Nanobody design against an Alphaproteobacteria DUF192 domain protein

The target, a DUF192 domain-containing protein: MRMLFILIFLIIYSTSSVEAQTCLCIRTAHASTAPCIMAEAARTDAEHRIGLMHRQSLLPHEGMLFFYHPPQPIFMWMKNTLVALDIVFLDHSRTIIHRELNAQPHDLTPRGTSAPVAYVLEVPHGTASAYQMDIGTKLIWNNP

The starting nanobody: EVQLVESGGGLVQAGGSLRLSCVASGIDISISQLAWYRQPPGNERDWVATIVGDRIIYADSVKGRFTVSRDNAKNTLYLQMNSLEPEDTATYYCWDKFEGIWGQGTLVTVSS

Predicted complex (target, then binder):
Amino acid sequence: MRMLFILIFLIIYSTSSVEAQTCLCIRTAHASTAPCIMAEAARTDAEHRIGLMHRQSLLPHEGMLFFYHPPQPIFMWMKNTLVALDIVFLDHSRTIIHRELNAQPHDLTPRGTSAPVAYVLEVPHGTASAYQMDIGTKLIWNNP
Amino acid sequence: EVQLVESGGGLVQAGGSLRLSCVASGIDISISQLAWYRQPPGNERDWVATIVGDRIIYADSVKGRFTVSRDNAKNTLYLQMNSLEPEDTATYYCWDKFEGIWGQGTLVTVSS
């Protein structure tokens, strides 16, 4: 009974460290003093498929940054997404070229642009306006 | 159990034409974002074309020569390739963006 208890503890502790992946801190290029958006990164096809699905809530400064290579037309949907989102589309220079505001939960309508997209930022509805993420604004973050 | 299966690849002379098919199962392609990619030998995958809803978008390198179409009743995506050039030699893949899945690819070889 004591040895089985130790094995369960070790298994639990060894798996928890993988979920501590750090978020990207995203700012507009002109707002060095504003709190950043803490975005999870979605880099793989599997991560892109899941996105923000099933999240019960998001804080206003939380989000997800999707990475696409090579730059290409990208459309997003709200399948299995429970939180209304602002969806912000970036070119390869990290400049905002398109926005889809207030995308509603479960809406399967594809939202996007025919212009080449290298990144997509998803944040809770209202966040794009609060952070002044207008078309033509450049975003900055430290990681590639 | 989502699957994409490409077919129709082969050897063709420069200036020729070829039609590729991508048969989907386990998804409804009429509501998805689908794309064609190609991987030349020894190079990275390049985007070729995208279809989503009523929109079809082409890479500049293939615009005017390649045509994408979709048959929703057959759940099949097509790539018609005309005026083929040796630089079109690649393995061609279909991709479903929303499900994050790739087909196995079909090889196209354009000889001069």

The site combines a target strand (Ile74, Phe75, Met76), loop residues including Gln72, Pro73, Trp77, Lys79 and Pro110, and a helical patch (Asp45, His48, Arg49). The binder meets it with its CDR loops and several framework residues. Numbering is sequential along each chain, not by an antibody scheme. Every structure and binding outcome here is a prediction, with no measurement behind it.

The starting design is the current lead, and the first candidate makes Trp95Tyr, Lys97Phe and Glu99Asp in its CDR3. Trp95 grazes target Asp45 and Gln72, Lys97 touches Tyr68 and hydrogen-bonds to the Phe75 backbone, and Glu99 forms salt bridges with Arg49 and Lys79. The set is predicted to weaken binding greatly. The model cannot place this binder reliably, so the cause is unclear.

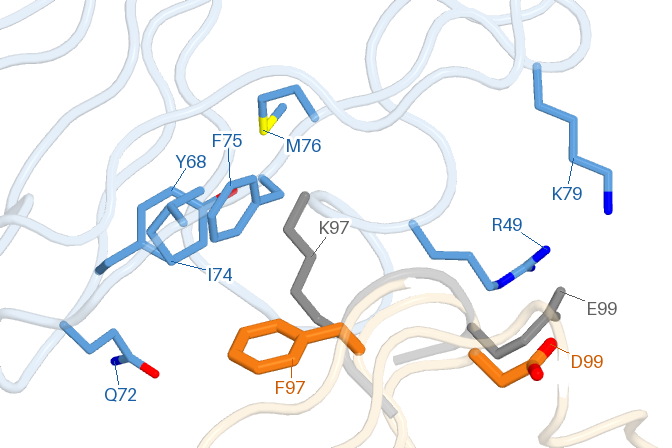
Lys97Phe and Glu99Asp, with old side chains gray, new ones orange and target residues, including Arg49, Tyr68, Phe75 and Lys79, blue. Only one of the repeated predictions is pictured each time, with dashes for its possible hydrogen bonds; the text goes by what most predictions agree on, which may be fewer bonds.

Ile57Val and Gly100Thr come next. In CDR2, Ile57 rests against target Pro73, Phe75 and Ser114, while CDR3's Gly100 only skims Asp45. The pair comes out far behind in the prediction. Thr100 meets Asp45, His48 and Arg49, but the shorter valine misses Phe75, and either mutation could be responsible.

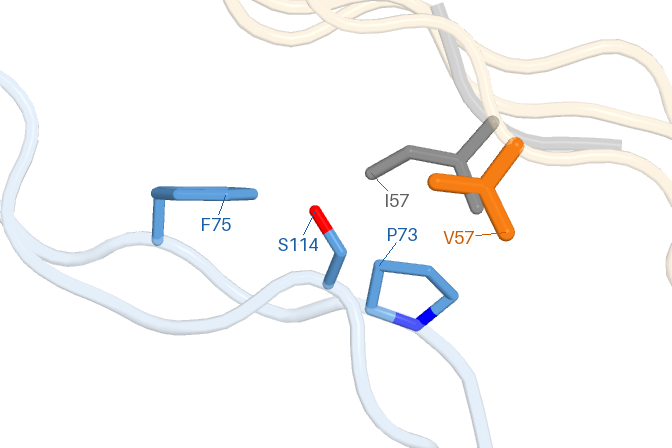
Ile57Val beside target Pro73, Phe75 and Ser114.

Gly100Arg alone replaces the glycine near target Asp45. It is predicted to bind much worse. No dependable complex emerges, though a long, positive side chain may be unwelcome so close to target Arg49.

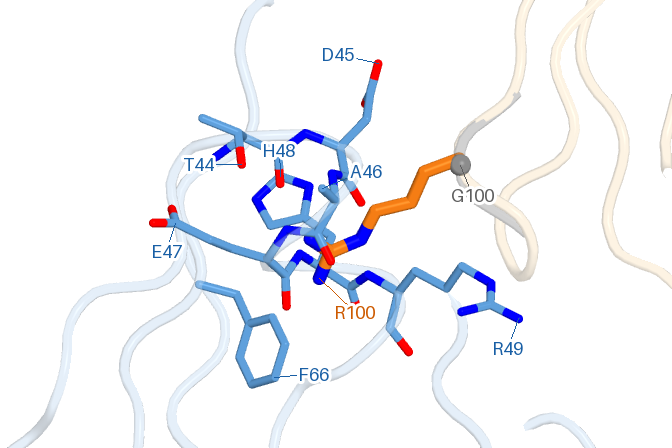
Gly100Arg laid onto the earlier design's pose, near target Asp45, His48 and Arg49.

Phe98Leu changes the CDR3 ring that lies across target Phe75, Met76 and Trp77. The prediction is sharply diminished binding. Leucine keeps only Trp77, and binder Gln33 loses its hydrogen bond to the target's Pro73 backbone. This aromatic patch probably needs a ring's breadth as well as its hydrophobicity.

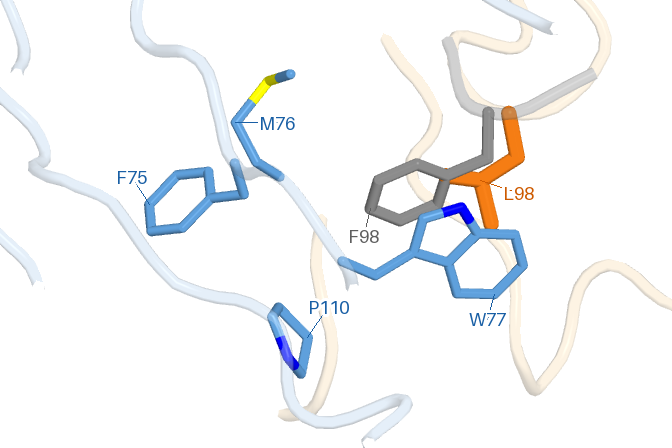
Phe98Leu with target Phe75, Met76, Trp77 and Pro110.

Another candidate combines Ile57Ser, Trp95Arg and Gly100His, replacing the isoleucine against target Pro73, Phe75 and Ser114 and two residues that brush Asp45. It is predicted to bind better and becomes the current lead. Arg95 forms a salt bridge with Asp45, His100 leans on His48 and Arg49, and Ser57 makes only faint contact. Binder Lys97 shifts its hydrogen bonding to Gln72 and the Pro73 backbone. The new charge pair is a plausible source of the gain, but it is not isolated.

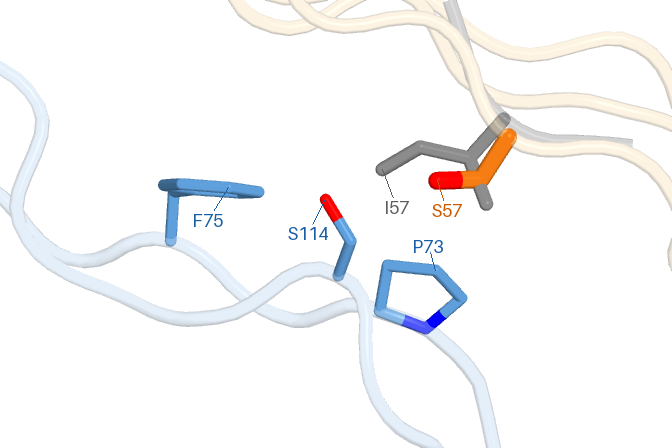
Ile57Ser near target Pro73, Phe75 and Ser114.

Ser57Ile reverses the serine, which scarcely reaches target Pro73 and Ser114. This is predicted to boost binding, and the current lead now carries just Trp95Arg and Gly100His. Isoleucine fills in against both residues and regains Phe75, while binder Glu44 picks up a hydrogen bond to target His69. Nonpolar bulk seems to suit the proline and phenyl rings, so the previous gain likely came despite the serine.

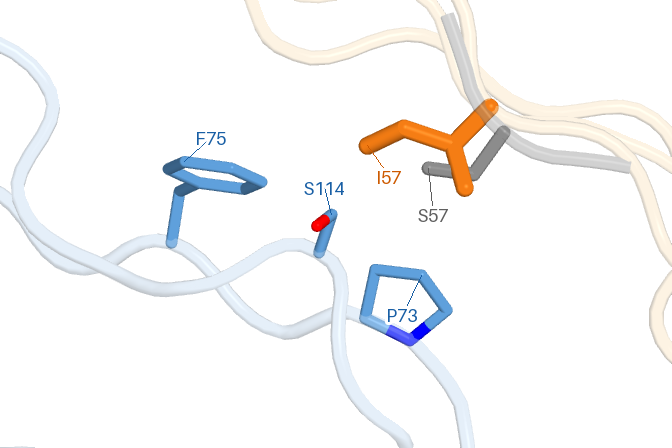
Ser57Ile among target Pro73, Phe75 and Ser114.

Glu99Tyr removes a glutamate that, in the current lead, pairs with target Lys79. It is predicted to be harmless but no improvement, and Glu99 stays. Tyrosine hydrogen-bonds to Lys79 and lies against Trp77, which may offset the lost salt bridge.

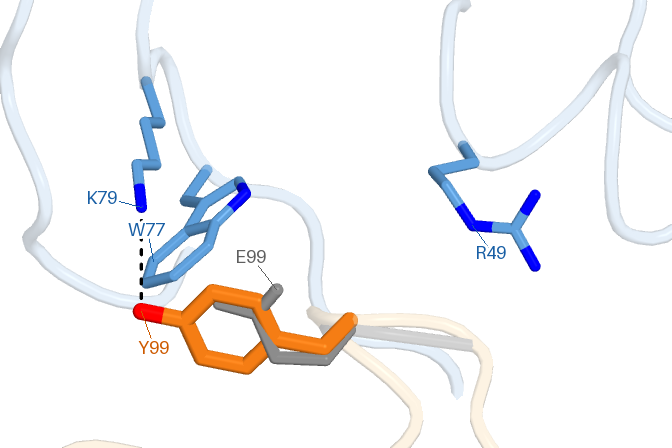
Glu99Tyr with target Arg49, Trp77 and Lys79.

Phe98Ser, Glu99Phe and His100Leu rewrite a stretch of CDR3. Phe98 covers target Phe75, Met76, Trp77 and Pro110, Glu99 pairs with Lys79, and His100 meets His48 and Arg49. Predicted binding weakens. Phe99 and Leu100 hydrogen-bond to Arg49 through their backbones, but Ser98 retains only Trp77 and the Lys79 bridge is gone. Those losses probably outweigh the additions.

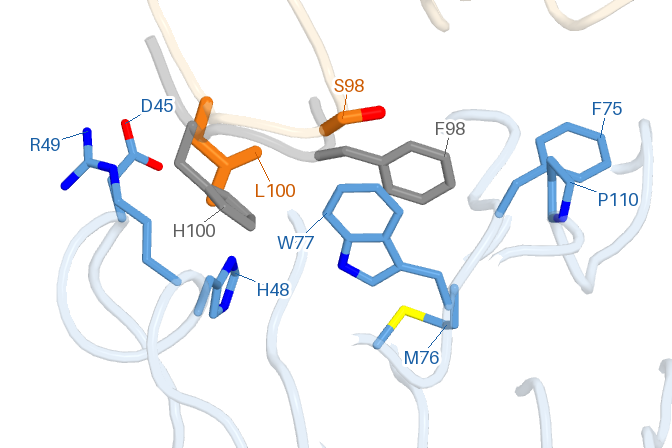
His100Leu and Phe98Ser with target His48, Arg49, Phe75 and Trp77.

Ile57Gln, Arg95Ala and Lys97Ser alter the isoleucine at target Phe75, the salt bridge to Asp45, and the hydrogen bonds to Gln72 and the Pro73 backbone. Together they are predicted to be very harmful. Gln57 misses Phe75, and neither Ala95 nor Ser97 keeps a lasting contact. The cost cannot be divided among them.

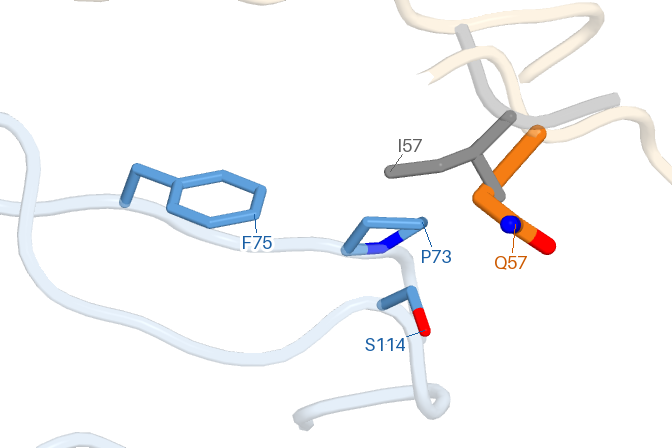
Ile57Gln beside target Pro73, Phe75 and Ser114.

Ile57Arg changes only the residue against target Pro73, Phe75 and Ser114. The candidate is predicted to bind far worse. Arginine hydrogen-bonds to Ser114 but gives up Phe75, and binder Glu44 loses its bond to target His69. A polar contact appears to be a poor trade for nonpolar fit here.

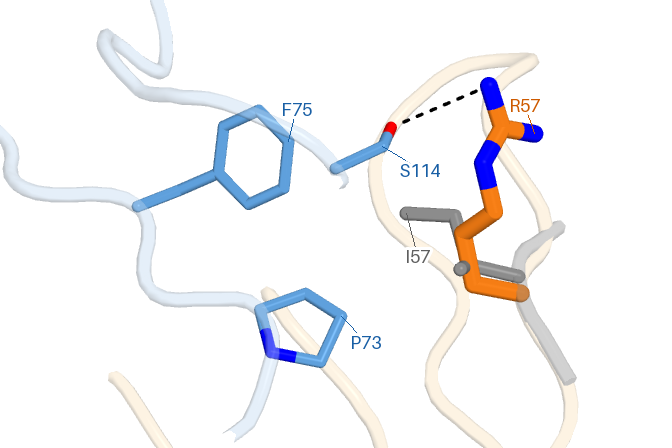
Ile57Arg with target Pro73, Phe75 and Ser114.

Lys97Ile and His100Gly remove the lysine's hydrogen bonds to target Gln72 and the Pro73 backbone, and the histidine's contacts with His48 and Arg49. This candidate comes out ahead in the prediction, giving a current lead with Trp95Arg and Lys97Ile. Ile97 just grazes Gln72 and Gly100 skims Asp45, so their contacts do not explain the gain. Removing a partly buried charge or freeing the loop might help, but neither mutation is isolated.

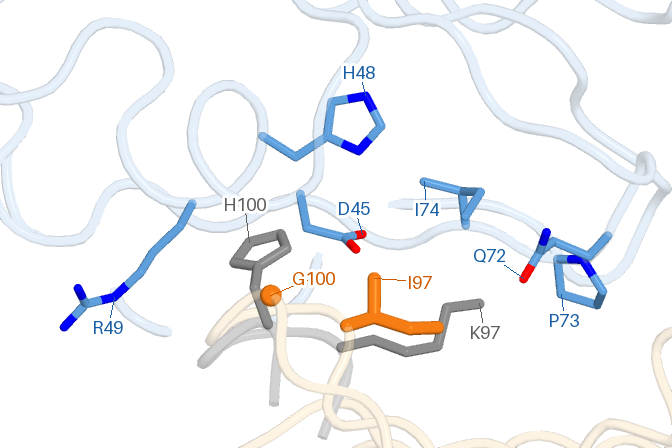
Lys97Ile and His100Gly with target His48, Arg49, Gln72 and Pro73.

Arg95Ser, Ile97Tyr and Phe98Pro replace the bridge to target Asp45, the light touch on Gln72, and the ring over Phe75, Met76 and Trp77. They are predicted to diminish binding severely. Ser95 finds no steady partner, Tyr97 only brushes Phe75, and Pro98 keeps just Trp77. Binder Gln33 also loses hold of Phe75, suggesting that the disturbance spreads beyond CDR3.

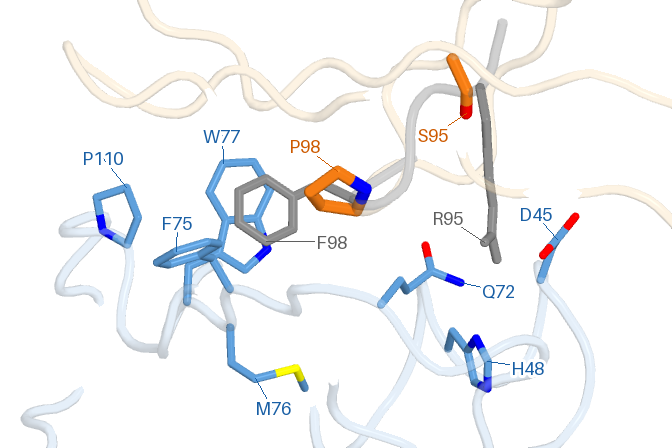
Phe98Pro and Arg95Ser with target Asp45, Phe75, Met76 and Trp77.

Val52Thr and Glu99Pro are paired next. CDR2's Val52 sits against target Phe75 and Pro110, and Glu99 now bridges both Arg49 and Lys79. Predicted binding is much weaker. The binder's position is uncertain, and either a hydroxyl on a nonpolar surface or an uncharged, rigid proline could be the cause.

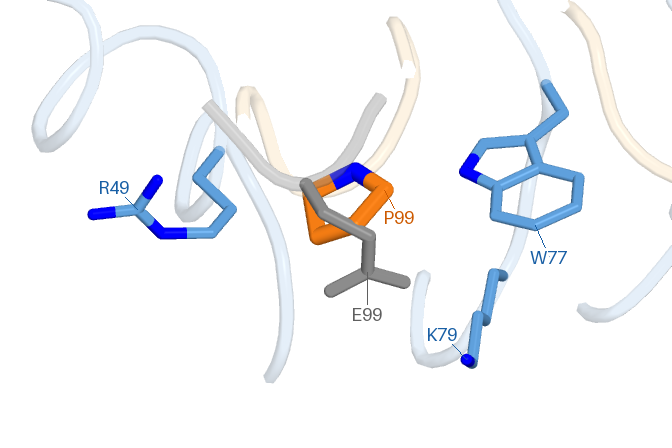
Glu99Pro near target Arg49, Trp77 and Lys79.

Val52Trp and Arg55Tyr put aromatic rings at two CDR2 positions that touch target Phe75. The prediction puts this candidate far behind. Without a trustworthy model of the complex, crowding around Phe75 is only a guess.

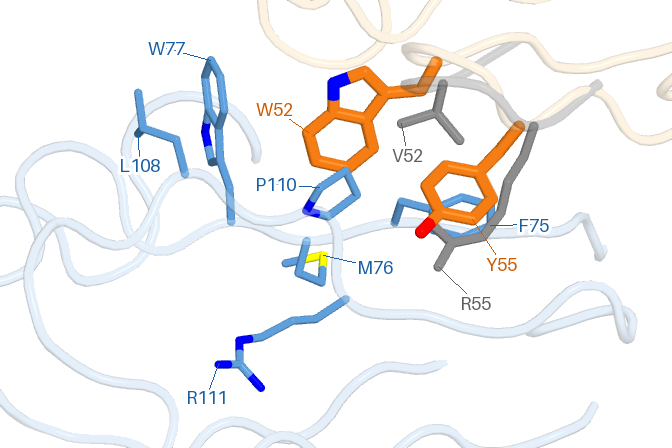
Val52Trp and Arg55Tyr near target Phe75, Trp77 and Pro110.

Val52Gln, Arg95Gln and Gly100Thr change the valine against target Phe75 and Pro110, the arginine paired with Asp45, and the glycine near it. These are predicted to weaken binding substantially. No binding mode stands out, though the glutamines plausibly sacrifice both nonpolar contact and charge pairing.

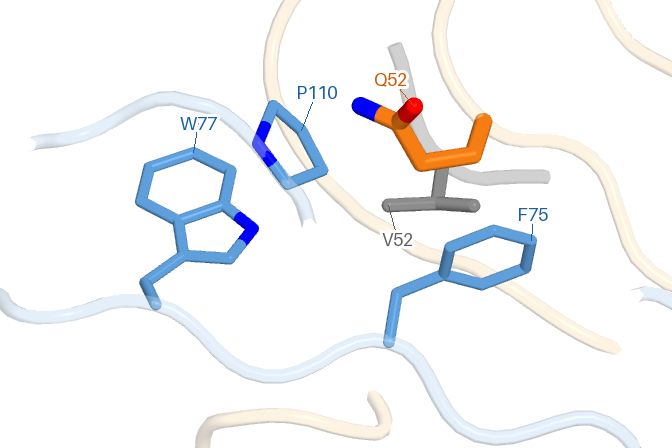
Val52Gln near target Phe75, Trp77 and Pro110.

Phe98Val, Glu99Gln and Gly100Asn replace the ring over target Phe75, Met76 and Trp77, the charge facing Arg49 and Lys79, and the glycine by Asp45. The candidate is predicted to bind much worse. Its placement is unresolved, but the result is consistent with the other replacements of Phe98.

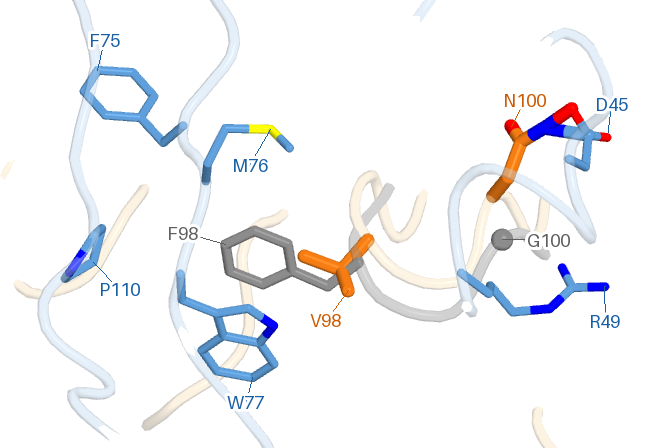
Phe98Val and Gly100Asn near target Asp45, Arg49, Phe75 and Trp77.

The best design carries Trp95Arg and Lys97Ile, has a confidently modelled interface, and is predicted to bind far better than the start: EVQLVESGGGLVQAGGSLRLSCVASGIDISISQLAWYRQPPGNERDWVATIVGDRIIYADSVKGRFTVSRDNAKNTLYLQMNSLEPEDTATYYCRDIFEGIWGQGTLVTVSS

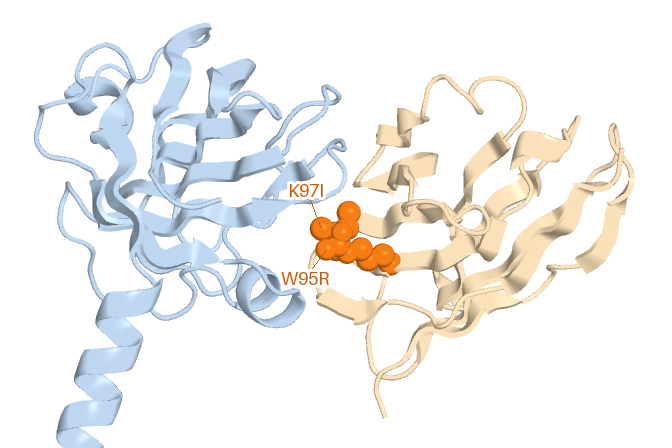
The final complex, with the target pale blue, the binder pale orange and the side chains that differ from the start as orange spheres.

The predictions favor a binder that closely surrounds target Phe75. The clearest preferences, each supported by single mutations, are phenylalanine at binder position 98, spanning Phe75, Met76 and Trp77, and isoleucine at 57, reaching Pro73 and Phe75. Small, nonpolar Val52 also seems worth keeping, though it is only changed alongside other residues. Binder Gln33 on the target's Phe75 backbone, Tyr37 and Trp47 at Gln72, and Trp102 at Asp45 contribute contacts but are untested.

Around this core, the predictions favor arginine at binder position 95, opposite target Asp45, and glutamate at 99, facing Arg49 and Lys79, with tyrosine about as good in the one design tried. Isoleucine at 97 with glycine at 100 is preferred as a pair. They argue against smaller side chains at 98, shorter or polar ones at 57, paired aromatic rings at 52 and 55, and arginine at 100. Extra hydrogen bonds do not appear to make up for lost coverage of Phe75.